Q: The target is the bacterial UPF0235 protein BK004_02525.

Target sequence: MSQTIAVKVTPRSKENRIVGFKDGVLRVRITAPPVDGKANKALVVFLADAWGVPKSSIKIIQGETSREKVLEVPDNTPLQKGMI

Starting minibinder sequence: SKLKRKMLRELYALIQDTKDTIKEAKDINPKAAKKLRKYIKEIKKLIKKVKKAEPDSKELKKLLKELKKLIKKIDKFMWGVKDEVEAYDIANNQ

Predicted structure:
């Protein structure tokens, strides 16, 4: 079973970091540039590692080229883990 | 050429990231937003030069050095702006 979450990504940041939720949107910083899918790949890898879920279980279903994205993740994903 | 296309993709992506940062920062730090608009003008000037340069030319290699310097300068400034927007967001979530 899976759920969707809204994510706001700030690419070309100094560090990878899960900032927290604001208005139901998870805010994440990614160092990778937003070119050739690099930021998207880095986002998925970073969140998978932070949450302890497989990379293949995290899918970007909306906002492939936008800072504002919708991700599909497993229902049991610990969304609060890794926050500042 | 492959190099020229890669340089243009990077510059266009930098413009978009800068524009998105301005949108987030304009009501928080209008002076920073103004400086970022000046950086967009610098990026656009470099794009124009890159488009005109012949592939694998000395001019294109000189422009690559200019591109790397400009990216480094803009990223360093934008990191500060991104941190400020984040701090504002955190403060206003409480």
């Amino acid at each position: 079973m899976s759920q969707t979450i809204a994510v706001k990504v700030t690419p070309r940041s100094k560090e990878n970091r899960i900032v927290g939720f604001k208005d139901g949107v998870l805010r994440v910083r990614i160092t990778a540039p937003p070119v050739d899918g690099k930021a998207n790949k880095a986002l998925v890898v970073f969140l998978a590692d932070a949450w302890g879920v497989p990379k293949s279980s995290i899918k970007i279903i909306q906002g492939e080229t936008s800072r504002e994205k919708v991700l599909e993740v497993p229902d049991n994903t610990p969304l609060q883990k890794g926050m500042i | 050429s492959k190099l020229k296309r890669k340089m243009l993709r990077e510059l266009y992506a930098l413009i978009q990231d800068t524009k998105d940062t301005i949108k987030e920062a304009k009501d928080i730090n209008p002076k920073a937003a103004k400086k970022l608009r000046k950086y967009i003008k610098e990026i656009k000037k470099l794009i124009k030069k890159v488009k005109k340069a012949e592939p694998d030319s000395k001019e294109l290699k000189k422009l690559l050095k200019e591109l790397k310097k400009l990216i480094k300068k803009i990223d360093k400034f934008m990191w500060g702006v991104k941190d400020e927007v984040e701090a504002y967001d955190i403060a206003n979530n409480q």

A: Every structure and binding effect discussed here is computed, not measured.

Q: Is the binder's Lys82→Asn mutant predicted to bind more tightly than the starting design, our initial template?

A: No, predicted binding is far weaker. Lys82, in helix 3, rests against the target's Thr10 and hydrogen-bonds to the backbone of its Pro11 and Arg12. Asn keeps only the Thr10 contact, probably because it is too short to reach that loop. The binder's Asp17 gains contacts with the target's Arg12 and Pro34, but these do not make up the difference.

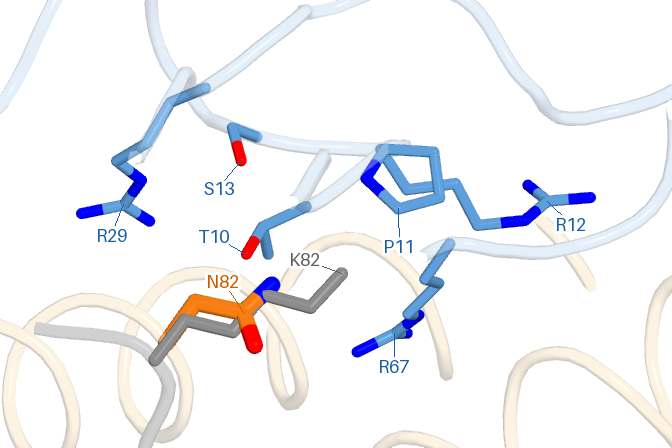
Lys82→Asn, with the old side chain in gray, the new one in orange, and the target's Thr10, Pro11, Arg12, Ser13, Arg29 and Arg67 in blue. Here and below, any dashes link polar atoms that lie close in one sampled model; some don't hold up in repeat predictions, and the text doesn't count them.

Q: Is Glu10→Thr predicted to strengthen or weaken binding?

A: Neither; predicted binding stays about the same, and the template keeps Glu10. This helix 1 residue forms a salt bridge with the target's Arg12, whereas Thr makes no lasting contact. The bridge seems dispensable, perhaps because the binder's Asp75 also pairs with that arginine.

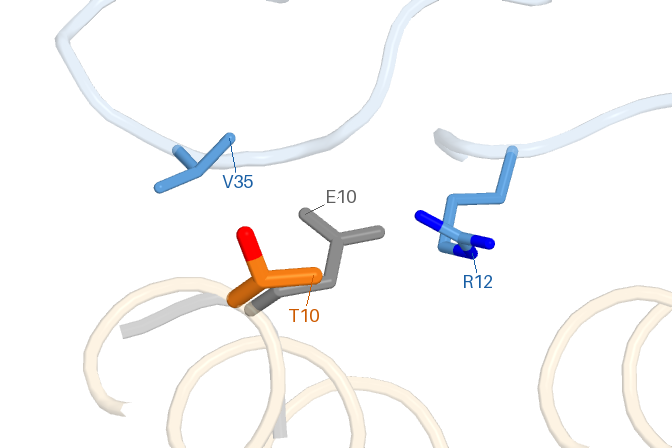
Glu10→Thr, shown with the target's Arg12 and Val35.

Q: How does Ile90→Phe affect the computed favourability of binding?

A: It goes up, and this mutant becomes the template. Ile90, in helix 3, has no persistent contact with the target. Phe lies against the target's strand residues Val19, Gly20, Phe21, Lys22 and Arg27. Its broad ring probably covers surface that Ile cannot reach, and even Lys and Arg offer nonpolar stretches for a ring to rest on.

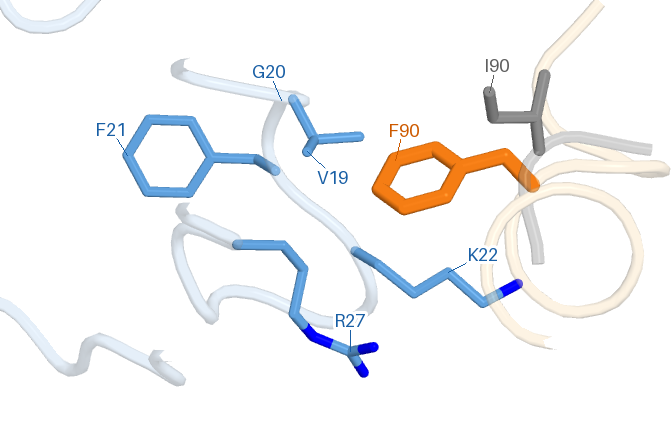
Ile90→Phe, shown with the target's Val19, Gly20, Phe21, Lys22 and Arg27.

Q: Which way does predicted affinity move with Asp75→His?

A: Sharply downward in the prediction, so Asp75 stays. From helix 3, it forms a salt bridge with the target's Arg12. His still touches and hydrogen-bonds to that arginine, but lacks the negative charge, which is probably what counts. The binder also loses Lys82's hydrogen bond to the target's Arg12 backbone and Phe90's contact with the target's Phe21.

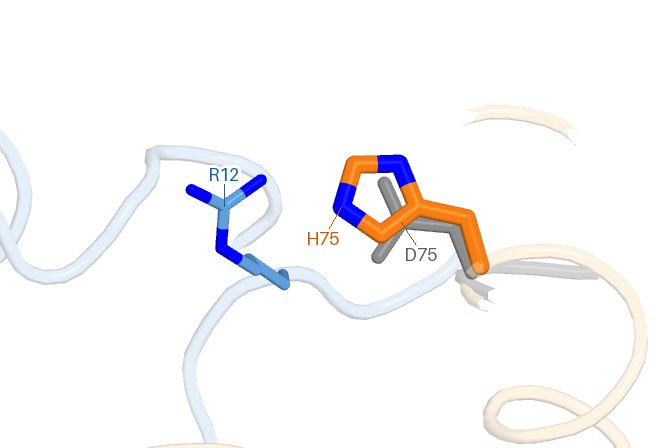
Asp75→His, shown with the target's Arg12.

Q: Is the Trp79→Arg mutant expected to bind more tightly than the template?

A: No, it is expected to bind more weakly and is set aside. Both side chains extend from helix 3 to lie against the target's Ser13 and Lys14, but only Trp hydrogen-bonds to the backbone of its Arg12. The binder's Lys82 loses its bond to that backbone too. An extra positive charge may also be unwelcome beside such a basic loop.

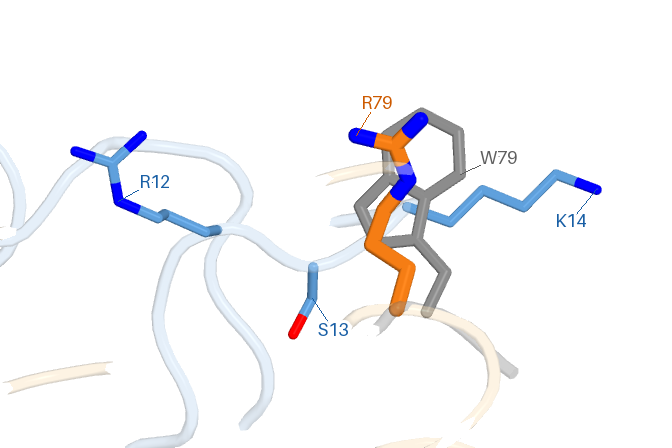
Trp79→Arg, shown with the target's Arg12, Ser13 and Lys14.

Q: Does Ala13→Met strengthen or weaken modelled binding?

A: It is predicted to weaken it, so Ala13 remains. Ala, in helix 1, sits against the target's Val35. Met keeps that contact and reaches the target's Pro33, while the binder's Leu14 loses its contact with the target's Arg12. The longer side chain may disturb the fit nearby, so touching more of the target is not necessarily a gain.

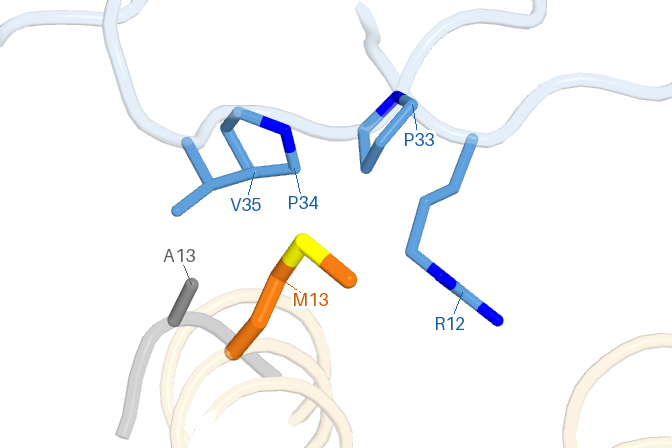
Ala13→Met, shown with the target's Arg12, Pro33, Pro34 and Val35.

Q: What does Asp20→Tyr do to the favourability of binding?

A: Computed favourability is essentially unaffected, and the template stands. Asp20, in helix 1, forms a salt bridge with the target's Arg67. Tyr gives up the bridge, but leans on the target's Arg67 and Lys8 and hydrogen-bonds to its Glu68. The binder's Ala13 and Thr21 lose their contacts, so gains and losses plausibly cancel.

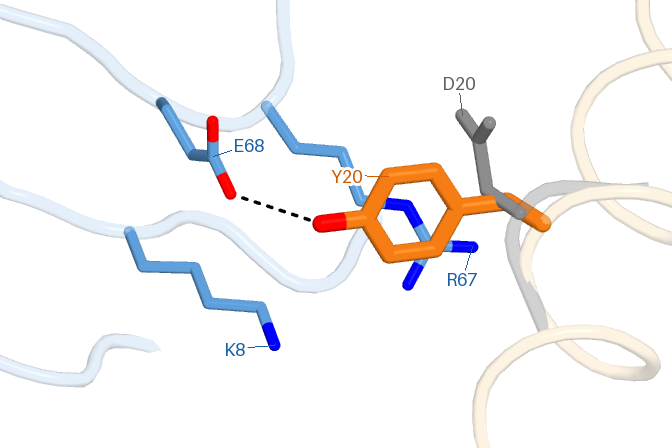
Asp20→Tyr, shown with the target's Lys8, Arg67 and Glu68.

Q: In which direction does affinity move with Ile47→Val?

A: Predicted affinity stays about where it is, and the mutation is not kept. Position 47 is in helix 2, and neither side chain makes sustained contact with the target. Trimming one carbon there appears to matter little to the interface.

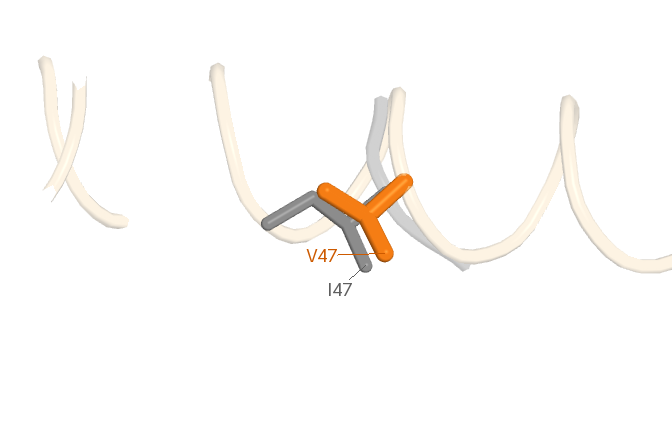
Ile47→Val, with no target residue near enough to be drawn.

Q: Does the Ala13→Val mutant bind more tightly than the template?

A: No, modelled binding is weaker, so Ala stays. Val touches the target's Pro34 as well as Val35, and the binder's Arg9 also gains a contact with that Val35. These contacts do not explain the decline. One possibility is that Val, which branches close to the backbone, suits a helix less well than Ala.

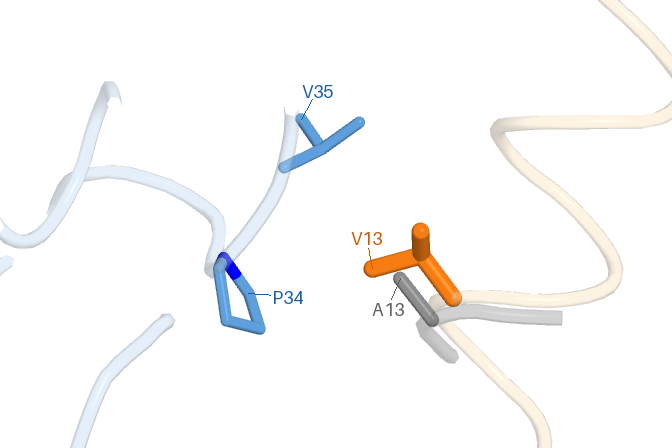
Ala13→Val, shown with the target's Pro34 and Val35.

Q: Is Thr21→Asp predicted to strengthen or weaken binding?

A: It is predicted to strengthen it, and Asp21 joins Phe90 in the template. Thr21, in helix 1, hydrogen-bonds to the target's Arg67, and Asp makes a salt bridge there instead. The binder's Lys82 also no longer sits close to the like charge of that arginine. Better charge pairing is the likely benefit, although several neighbouring packing contacts shift as well.

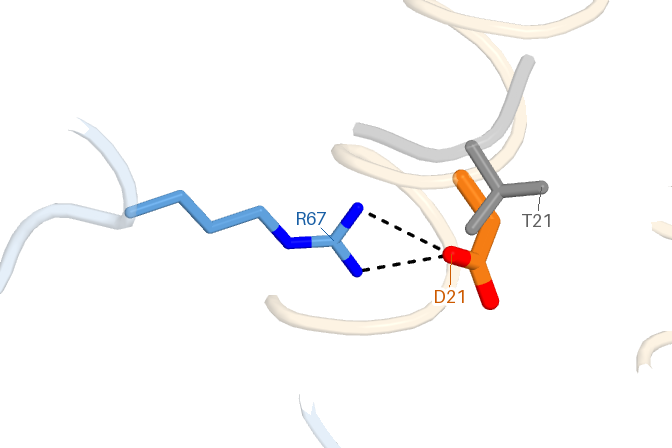
Thr21→Asp, shown with the target's Arg67.

Q: How is the favourability of binding affected by Lys82→His?

A: It is computed to go down, so Lys82 is retained. His preserves the contact with the target's Thr10 and a backbone hydrogen bond with its Arg29, but loses the bonds to the backbone of its Pro11 and Arg12. Asn loses those same bonds, which suggests that this loop favours the long reach and charged tip of Lys.

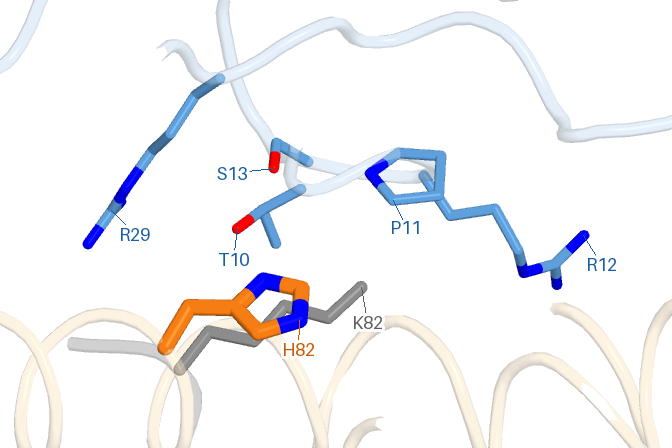
Lys82→His, shown with the target's Thr10, Pro11, Arg12, Ser13 and Arg29.

Q: Where does affinity go with Asp75→Thr?

A: Predicted affinity moves downward, and the template keeps Asp. Thr still touches the target's Arg12 but cannot form the salt bridge. Since both His and Thr stay in contact and still fare worse, the negative charge looks like the important feature here.

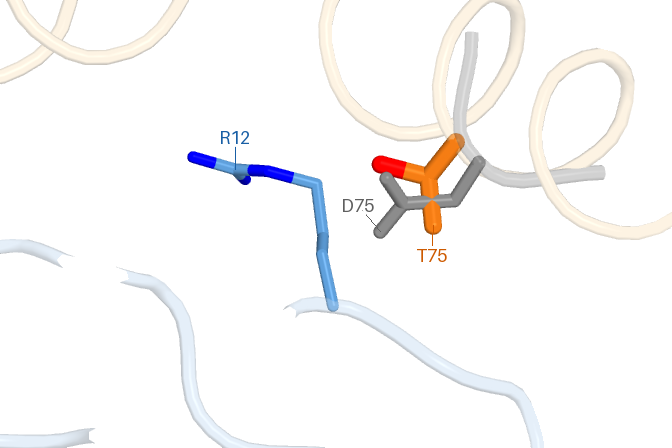
Asp75→Thr, shown with the target's Arg12.

Q: Does the Asp89→Glu mutant hold the target more tightly than the template does?

A: No, predicted binding is essentially unchanged, so Asp89 stays. Either acid at this helix 3 position forms a salt bridge with the target's Arg27. Glu adds a backbone hydrogen bond with the target's Lys22, to no clear benefit. With the charge preserved, the site seems to accept either length.

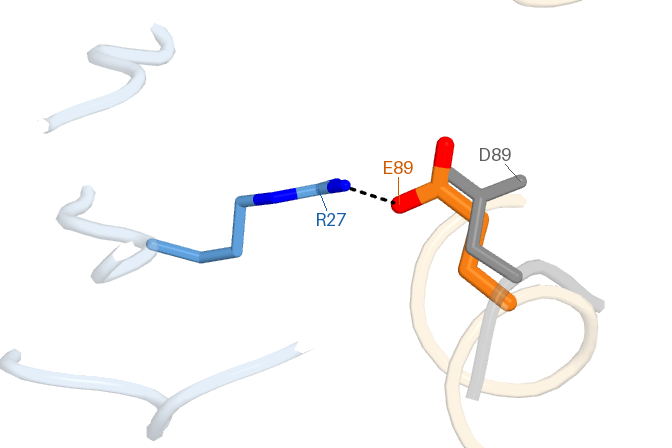
Asp89→Glu, shown with the target's Arg27.

Q: Should we expect Asp21→His to strengthen or weaken binding?

A: It is predicted to weaken it greatly, and Asp21 remains. The salt bridge with the target's Arg67 disappears, and His only grazes that residue and the target's Thr10. The binder's Asp17 also loses its salt bridge and backbone hydrogen bond with the same arginine. A bulkier, mostly neutral ring probably unsettles the acidic cluster around it.

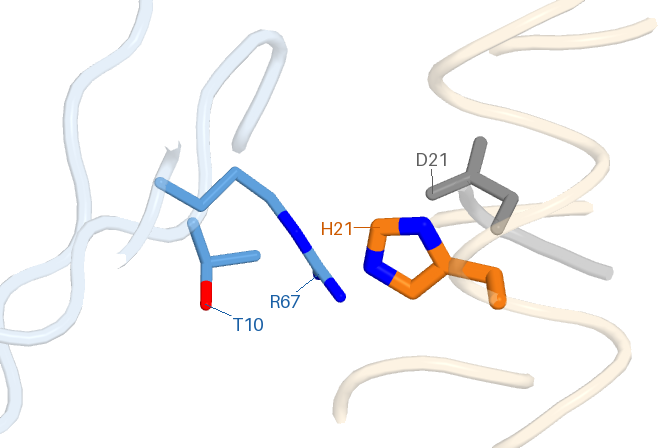
Asp21→His, shown with the target's Thr10 and Arg67.

Q: What happens to the favourability of binding with Leu14→Arg?

A: It is predicted to fall steeply, so the mutation is dropped. Leu14, in helix 1, only brushes the target's Arg12 in this template. Arg presses against it, bringing two positive charges together, and repulsion is the likely cost. The binder's Ala13 also loses touch with the target's Val35, and the binder's Lys82 loses its bond to the target's Arg12 backbone.

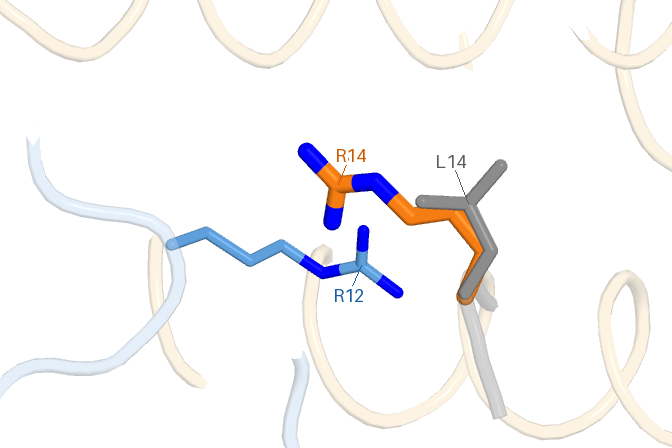
Leu14→Arg, shown with the target's Arg12.

Q: Which way does affinity move with Ala13→Val, now that the template carries Asp21?

A: Predicted affinity hardly moves, and Ala is kept. Val again adds the target's Pro34 to the existing contact with its Val35. The same mutation is unfavourable on the earlier template, and Val's own contacts do not explain the difference. Its cost may depend on the surrounding sequence, but it helps in neither setting.

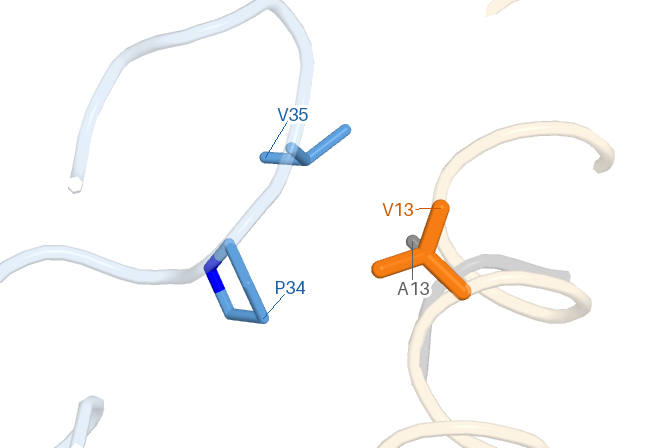
Ala13→Val, shown with the target's Pro34 and Val35.

Q: Which design comes out best overall?

A: The one carrying Ile90→Phe and Thr21→Asp. It is predicted to bind far better than the starting design, and its interface is modelled with confidence.

Its sequence is: SKLKRKMLRELYALIQDTKDDIKEAKDINPKAAKKLRKYIKEIKKLIKKVKKAEPDSKELKKLLKELKKLIKKIDKFMWGVKDEVEAYDFANNQ

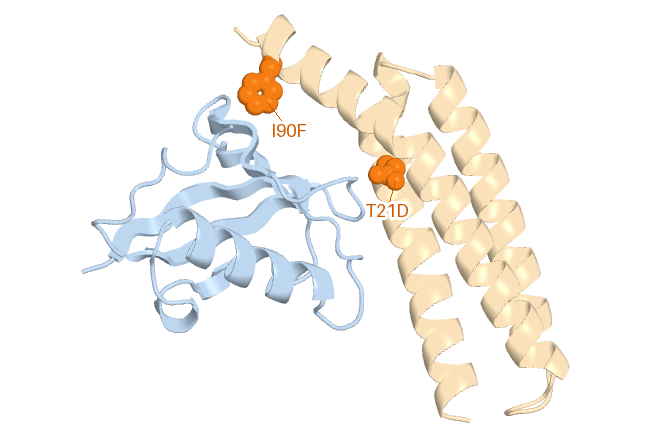
The whole final complex, with the target in pale blue, the binder in pale orange, and the side chains from Thr21→Asp and Ile90→Phe as orange spheres.

Q: What does this target want from a binder?

A: The predictions favour well-placed acids on helices 1 and 3, facing a surface rich in Arg and Lys. The clearest cases are the binder's Asp21 against the target's Arg67 and the binder's Asp75 against the target's Arg12. The binder's Asp17, Glu24, Asp83 and Glu86 also form salt bridges, though no mutant tests them. Not every acid is essential: the binder tolerates Thr at 10 and Tyr at 20, while Asp and Glu serve equally at 89.

Beyond charge pairing, the predictions favour Phe at binder position 90, covering the target's strand from Val19 to Lys22. They also favour the binder's Trp79 and Lys82, which hydrogen-bond to the target's loop backbone around Arg12, and a small Ala at binder position 13, where larger side chains are neutral at best.

On the binder, they argue against Arg at 14 or 79 beside the target's basic loop, against giving up the negative charge at 21 or 75, and against shorter side chains at 82 that lose their hold on that loop.